Engineer: How does an antibody grip a helical face crowded with charges, with loops alongside? The target is a DUF1488 domain-containing protein: MALLDPARQKLITVLDFPNPSRSYDASRHCVCFWGYDNSREITFMVDDAMLRNLQPGVGSDERSVLGVFDEFREKVLEIAKKQYVGGPQNRYSIS

The starting Fv is: VH: QVQLVQSGAEVKKPGSSVKVSCKASGGTLSSYRISWVRQAPGQGLEWMGGILPFSGETNYAQKFQGRVTITADESTSTAYMELSSLRSEDTAVYYCARKGGWSGLPAAIWGQGTMVTVSS VL: DIQMTQSPSTLSASVGDRVTITCRASRDIDKWLAWYQQKPGKAPKLLIYLADKLQSGVPSRFSGSGSGTEFTLTISSLQPDDFATYYCQQYDTPPPYTFGGGTKVEIK

The two are predicted to dock like this:
Amino acid sequence: MALLDPARQKLITVLDFPNPSRSYDASRHCVCFWGYDNSREITFMVDDAMLRNLQPGVGSDERSVLGVFDEFREKVLEIAKKQYVGGPQNRYSIS
Amino acid sequence: QVQLVQSGAEVKKPGSSVKVSCKASGGTLSSYRISWVRQAPGQGLEWMGGILPFSGETNYAQKFQGRVTITADESTSTAYMELSSLRSEDTAVYYCARKGGWSGLPAAIWGQGTMVTVSS
Amino acid sequence: DIQMTQSPSTLSASVGDRVTITCRASRDIDKWLAWYQQKPGKAPKLLIYLADKLQSGVPSRFSGSGSGTEFTLTISSLQPDDFATYYCQQYDTPPPYTFGGGTKVEIK
Repeated sequence: MALLDPARQKLITVLDFPNPSRSYDASRHCVCFWGYDNSREITFMVDDAMLRNLQPGVGSDERSVLGVFDEFREKVLEIAKKQYVGGPQNRYSIS
Repeated sequence: QVQLVQSGAEVKKPGSSVKVSCKASGGTLSSYRISWVRQAPGQGLEWMGGILPFSGETNYAQKFQGRVTITADESTSTAYMELSSLRSEDTAVYYCARKGGWSGLPAAIWGQGTMVTVSS
Repeated sequence: DIQMTQSPSTLSASVGDRVTITCRASRDIDKWLAWYQQKPGKAPKLLIYLADKLQSGVPSRFSGSGSGTEFTLTISSLQPDDFATYYCQQYDTPPPYTFGGGTKVEIK
């Protein structure tokens, strides 16, 4: 997928996370959440493994994984802001 | 909105254990970590440990590892901290705390504190 | 465990003074730093989170700054209600989430 490219880092990044919305995607083993660049919706997917690294020992069930996401949301959002480069890419993976 | 209400003051003898409760009111127990912080008279704040209520996973400060046990009961919306093998230096006010909401608010919600006095 | 070194331990000031309290972390904690105010017999009250974000309901004379290992709490014009003890706390991952030793702000 298109990842951070030095040539693309010139774009202005103003990314807003206005609400606590998130959902678990069992088939992708990730938590989905959404940021907004003005009116443009950007989808982020943080994988289960990354979340379990934040809290080792947590089970793989949806409730436990979402609980870790909710507790560590601020860290995940900061990573999302750092990864976001603007431009045409509207889906990002965090691992 | 959410309040943390702790059990009452206790007087204990050295060598015994104490179990302090922390009840979340105004809703069910959240997914957020319930942390325990103590403060000896005239001293600073000391983070002891915490629990993620949904998973049951705990973290403890090294100083308390082996003497503290933190648990949570979702059905009663209550977290517990048990400190064993009490010594006079465990005399302190014990607080529970959690973050204030979904965005960026560490320990914004605190219980009223529970005084535990350990005396011979 | 991360050590948090807070200075000064005690500070004497008059109403109207600009007060600055510093906190140093034993390793880089990015912006994961909070400031609390505590008055005798009361639970701590959150003032600042994410190093520089003002908690709702906290007067604008309070501000925070810093990142990495060095952090500052500033009270631009000290008020009578501000005589209290102040604590920094790091909350970087993983726990434990350690506190600084505190700064008691007293009437000069």

Analyst: It has to pair those charges and cover the nonpolar patches between them. All structures here are modeled, so every binding effect is a prediction. Numbering runs sequentially along each chain; binder residues are marked heavy or light, and the rest are the target's.

Engineer: Heavy L52 rests against Q55 and E71, light T93 against L54, F72 and K75. Are heavy L52V and light T93A likely to hurt?

Analyst: Yes, predicted binding falls sharply. Alanine keeps threonine's neighbors, but valine only grazes E71, perhaps lacking the reach.

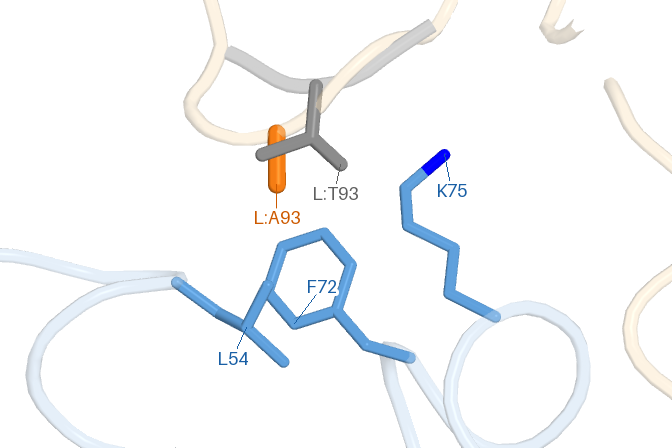
Light T93A beside L54, F72 and K75, with old side chain gray, new orange and target blue. Only one of the repeated predictions is pictured each time, with dashes for its possible hydrogen bonds; the discussion ignores those that don't recur across predictions.

Engineer: Heavy R33 hydrogen-bonds to Q55 and salt-bridges E71. Does heavy R33K, with L52F at the Q55/E71 contact, outperform the start?

Analyst: No, it is predicted to underperform. Phenylalanine adds V58, G67 and V68, but lysine loses the salt bridge, which may matter more.

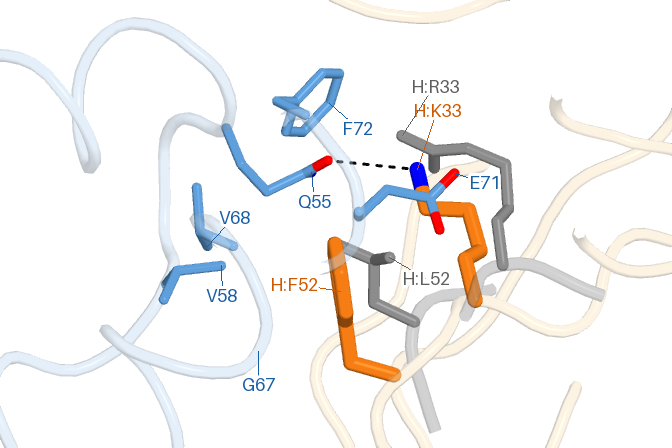
Heavy R33K and L52F near Q55, V68 and E71.

Engineer: Heavy F54 leans on R63. What is expected from heavy F54Y, with L52G stripping the side chain beside Q55 and E71?

Analyst: A large predicted decrease. Tyrosine hydrogen-bonds to R22 and D70, but glycine hardly reaches E71 and heavy R33 loses hydrogen bonds, suggesting leucine supports its neighbor.

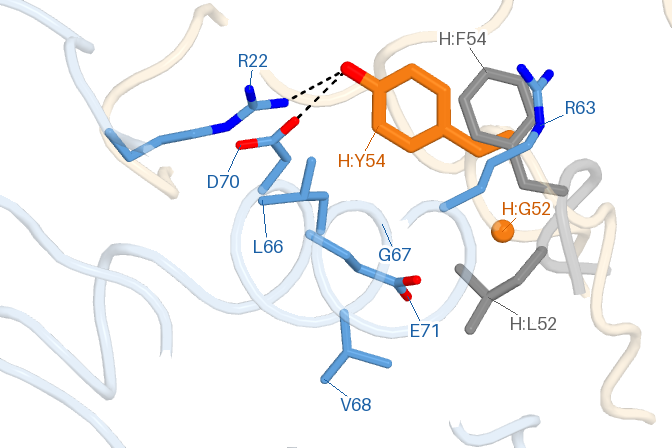
Heavy L52G and F54Y near R22, D70 and E71.

Engineer: Heavy W102 covers P18, N19, P20 and R73. Consider heavy W102Y, with F54W at the R63 contact. Do they raise, lower or preserve binding?

Analyst: They lower it in the model. Tyrosine keeps only P20 and R73, while the new tryptophan shifts to V58, S64 and G67. Either could be responsible.

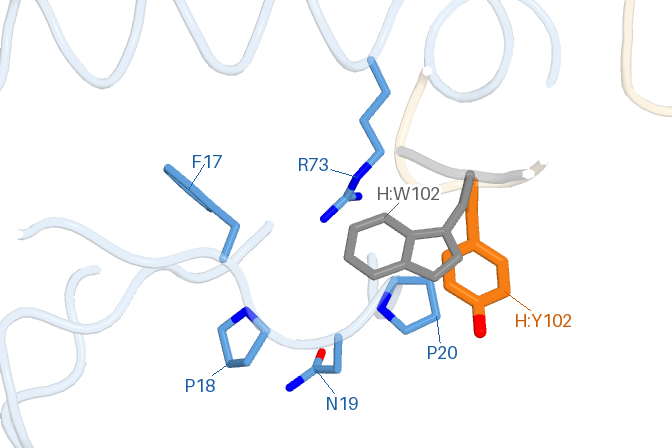
Heavy W102Y near P18, N19, P20 and R73.

Engineer: Heavy E57 lies along Q55, G57 and V58; light P94 has no steady contact. Do heavy E57V and light P94K improve affinity?

Analyst: Yes, predicted affinity improves, making this the best design so far. Valine covers the same uncharged stretch, plausibly sparing the cost of burying a carboxylate. Lysine just brushes N53, L54 and P56.

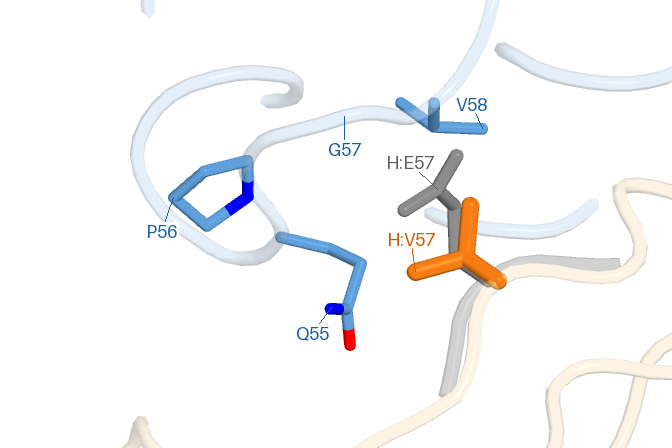
Heavy E57V along Q55, G57 and V58.

Engineer: Would heavy V57I on that stretch hurt, alongside light T93A, where threonine now skims L54, F72 and K75?

Analyst: Yes, it likely hurts. Both keep their neighbors, but heavy N59 loses its hydrogen bond to Q55, possibly nudged by isoleucine.

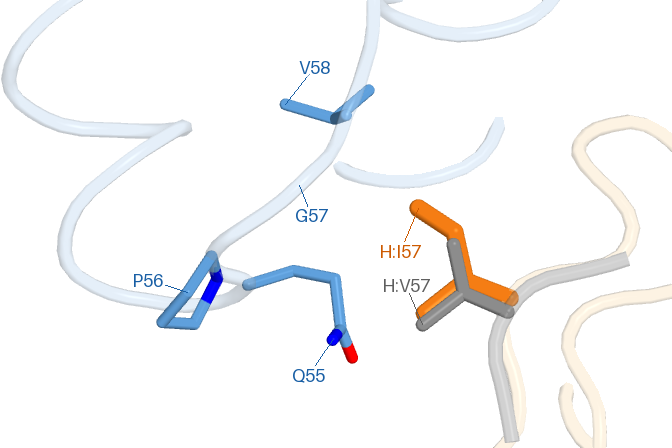
Heavy V57I along Q55, G57 and V58.

Engineer: Heavy N59 makes that bond, and light Y97 grazes F72. Do heavy N59F and light Y97N beat the best design so far?

Analyst: No, the prediction is far worse, with no reliable binding arrangement. Phenylalanine cannot replace asparagine's hydrogen bond, though either swap could be at fault.

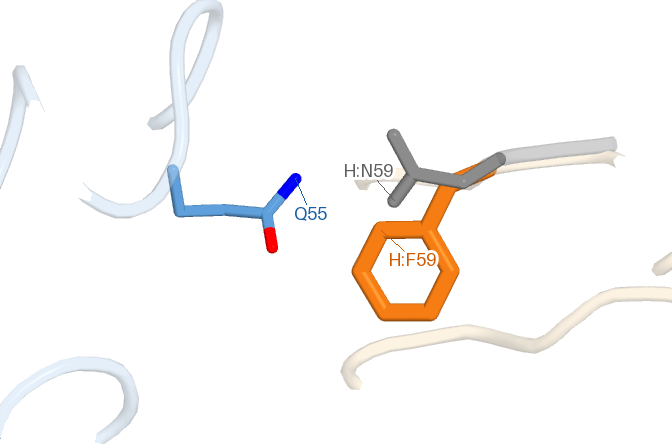
Heavy N59F near Q55.

Engineer: What change is expected from heavy L52R and F54L, at the Q55/E71 and R63 contacts respectively?

Analyst: A steep predicted decrease, and the placement becomes uncertain. A new charge near heavy R33 might be hard to accommodate.

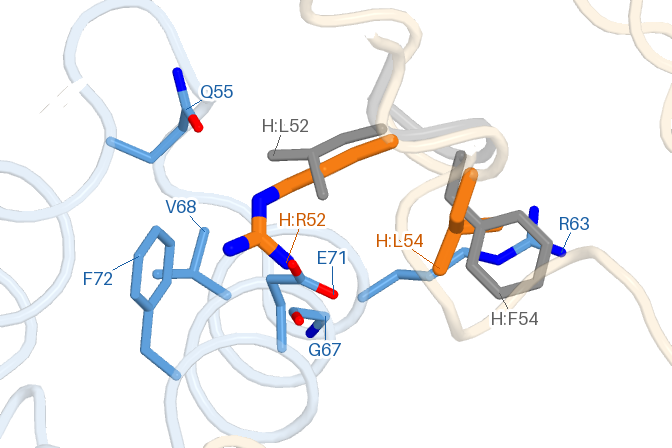
Heavy L52R and F54L, overlaid on the earlier pose near Q55, R63 and E71.

Engineer: Consider heavy W102I, replacing the ring over P18 to P20 and R73, and light K94P, where lysine brushes N53, L54 and P56. How does binding respond?

Analyst: It is preserved in the model, and neither is kept. Isoleucine holds P20 and R73, while proline loses contact. New hydrogen bonds to D70 and E74 elsewhere may compensate.

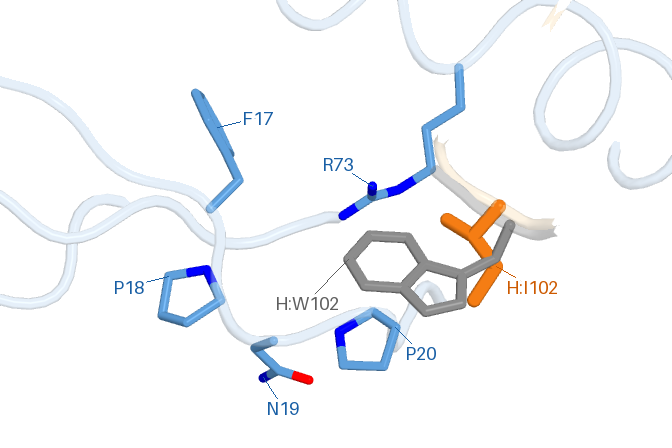
Heavy W102I near P20 and R73.

Engineer: Heavy L29 has no steady contact, and heavy L105 skims E74. Do heavy L29I and L105A improve affinity?

Analyst: Yes, predicted affinity rises, and both carry forward. Neither new residue steadily touches the target, but heavy F54 moves from R63 to S64 and G67, so the benefit seems indirect.

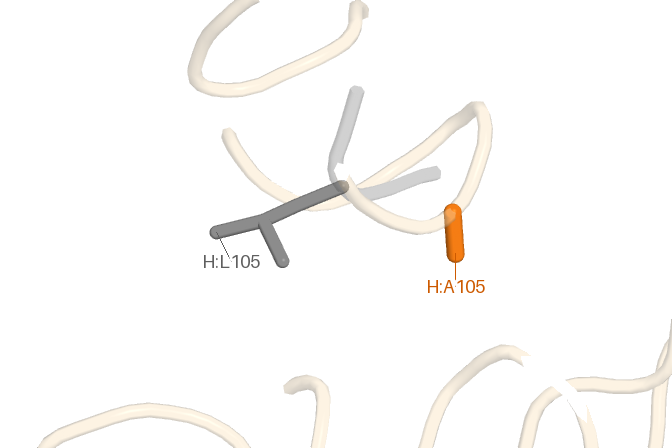
Heavy L105A, with no target residue close enough to draw.

Engineer: Heavy S31 grazes G67 and heavy S55 meets V58. Are heavy S31G and S55V likely to hurt?

Analyst: Yes, predicted binding drops. Glycine loses contact, while valine adds S64 and G67, apparently displacing heavy F54 back toward R63.

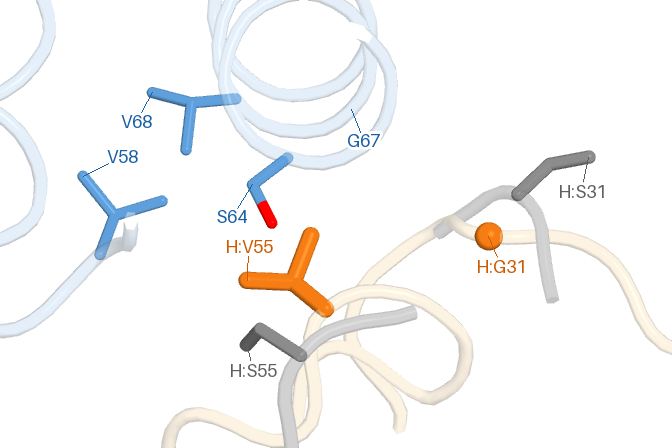
Heavy S31G and S55V near V58, S64 and G67.

Engineer: Light T93 now hydrogen-bonds to K75, and heavy L52 still meets Q55 and E71. Does light T93I with heavy L52I come out ahead?

Analyst: No, it is predicted far behind, with no dependable pose. Losing the hydroxyl or changing leucine's branching could each spoil the fit.

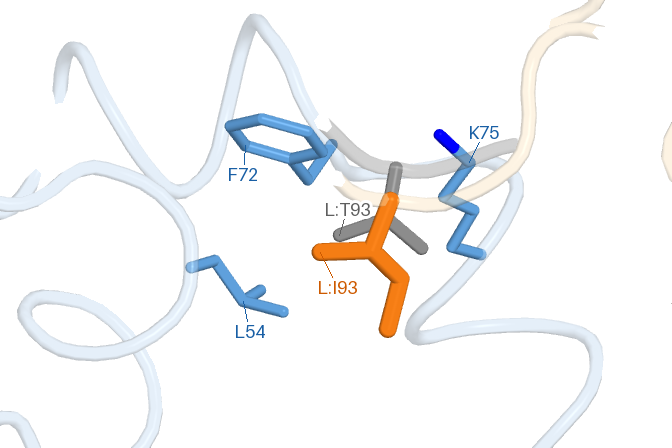
Light T93I near L54, F72 and K75.

Engineer: Heavy P106 has no steady target contact. What is expected from heavy P106G?

Analyst: An increase in predicted affinity, so it stays. Glycine makes no steady contact either, but heavy W102 regains P18 and a backbone hydrogen bond to R73. Other contacts are lost, yet a more flexible loop probably settles better.

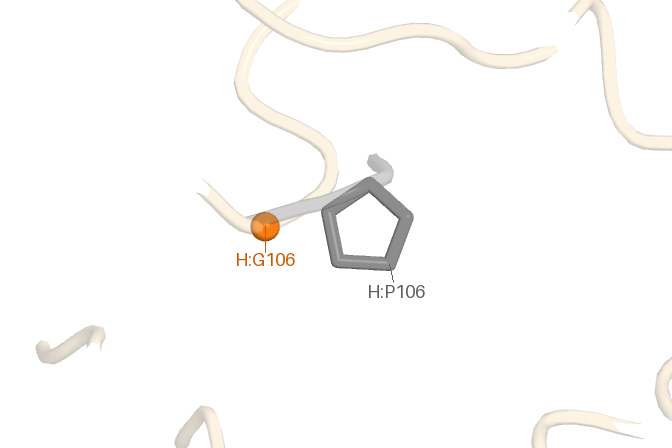
Heavy P106G, with no target residue close enough to draw.

Engineer: Light Y91 skims K75 and light K94 rests on P56. Consider light Y91F and K94Y: up, down or level?

Analyst: Level in the model, so neither is adopted. Both keep their contacts, suggesting tolerant positions, although light T93 loses its bond to K75.

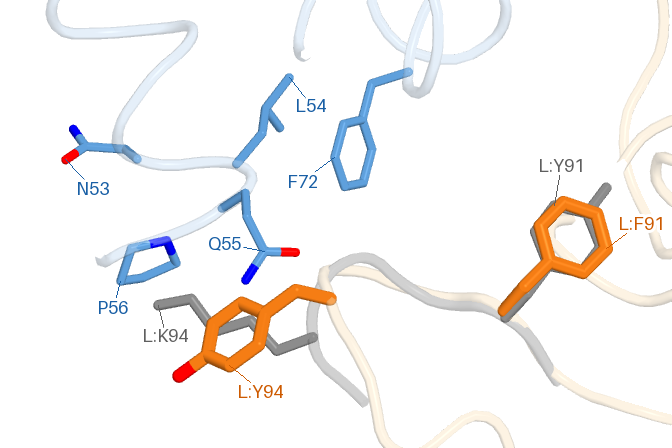
Light Y91F and K94Y near L54, P56 and F72.

Engineer: Heavy R33 holds Q55 and E71; heavy V57 covers G57 and V58. Do heavy R33K and V57F improve affinity?

Analyst: No, predicted affinity drops sharply. Phenylalanine adds Q55 and P56, but salt bridges to E71 and K75 disappear, probably outweighing the extra coverage.

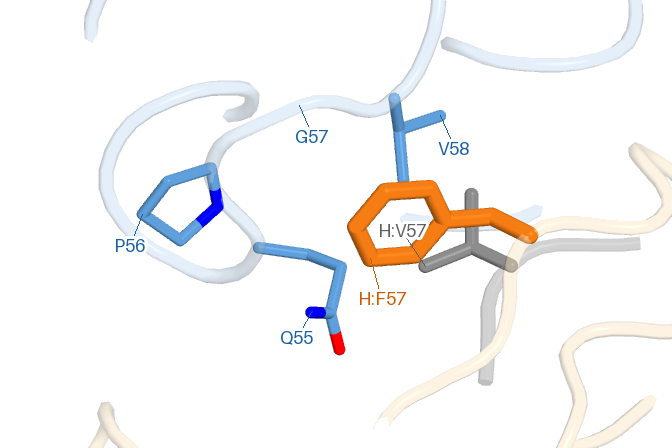
Heavy V57F along Q55, P56, G57 and V58.

Engineer: Heavy F54 covers S64, G67 and V68; light T93 meets L54 and bonds to K75. Would heavy F54H and light T93L hurt?

Analyst: Yes, severely, by prediction. Histidine keeps G67 and gains a backbone bond to R63, but leucine sits loosely and light D92 loses its K75 salt bridge. Both patches seem less well matched.

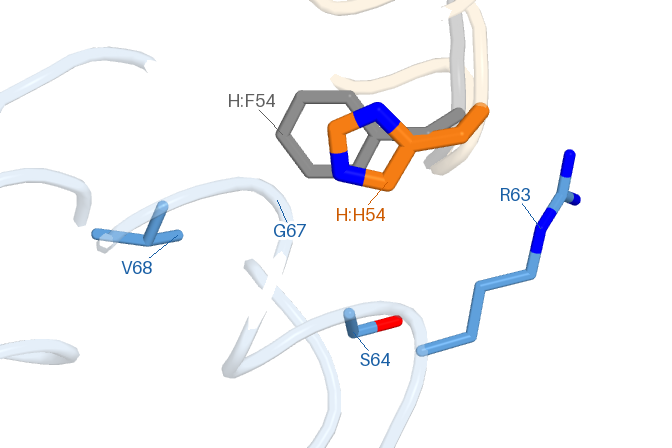
Heavy F54H near R63, S64, G67 and V68.

Engineer: Does heavy R33K at Q55 and E71, with W102F over P18 to P20 and R73, outperform the best design so far?

Analyst: No, it is predicted to underperform badly. Phenylalanine gives up only P18, while lysine again misses the E71 salt bridge, the likelier cause.

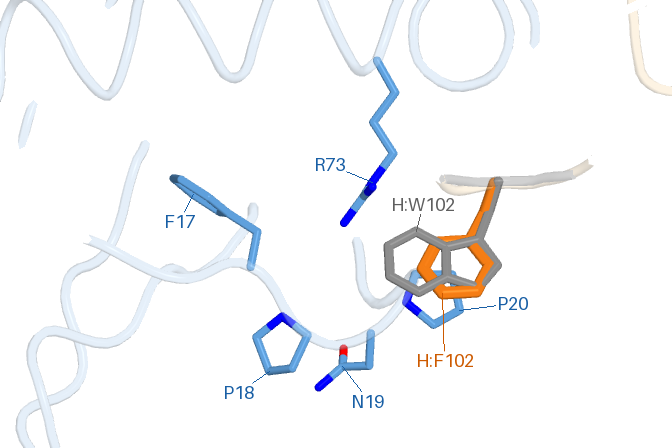
Heavy W102F near N19, P20 and R73.

Engineer: Heavy G104's backbone hydrogen-bonds to E74; light L50 skims E74 and E78. What is expected from heavy G104I and light L50I?

Analyst: No predicted change to speak of, and neither stays. Light I50 settles against E74 and heavy K99 salt-bridges it, perhaps offsetting the lost backbone bond and the loosened hold of light D92 and T93 on K75.

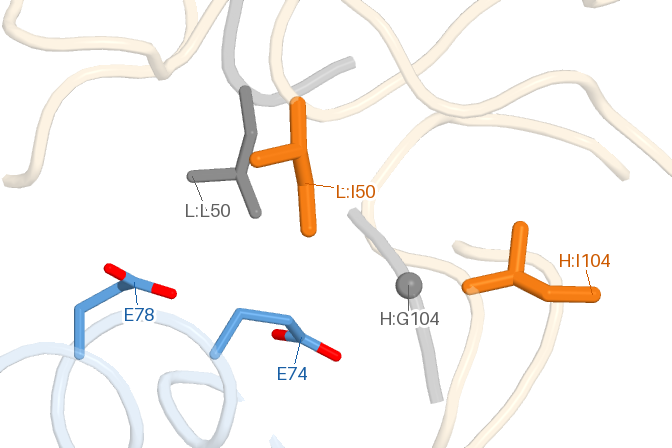
Heavy G104I and light L50I near E74 and E78.

Engineer: Which candidate is best overall?

Analyst: The one carrying heavy L29I, E57V, L105A and P106G with light P94K. It has a confidently modeled interface and is predicted to bind far better than the start: VH: QVQLVQSGAEVKKPGSSVKVSCKASGGTISSYRISWVRQAPGQGLEWMGGILPFSGVTNYAQKFQGRVTITADESTSTAYMELSSLRSEDTAVYYCARKGGWSGAGAAIWGQGTMVTVSS VL: DIQMTQSPSTLSASVGDRVTITCRASRDIDKWLAWYQQKPGKAPKLLIYLADKLQSGVPSRFSGSGSGTEFTLTISSLQPDDFATYYCQQYDTKPPYTFGGGTKVEIK

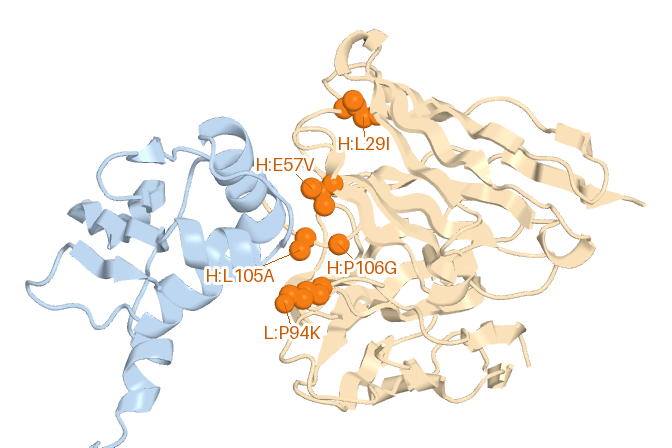
The final complex, target pale blue and binder pale orange, with changed side chains as orange spheres.

Engineer: What does this target want from a binder?

Analyst: The predictions favor matched charges: heavy R33 against E71, heavy E74 against R63, and light D92, K31 and D30 against K75, E78 and K82. They favor small hydrogen-bonding side chains at heavy N59 and light T93, for Q55 and K75.

Nonpolar coverage comes from leucine at heavy 52, phenylalanine at heavy 54, compact valine at heavy 57, and tryptophans at heavy 102 and light 32, though heavy 102 may tolerate isoleucine. Small residues at heavy 105 and 106 appear to help that loop settle.

They disfavor lysine at heavy 33, replacing heavy L52, heavy F54 or light T93, and added bulk at heavy 55 or 57. Those swaps all come in pairs, so individual blame remains an inference.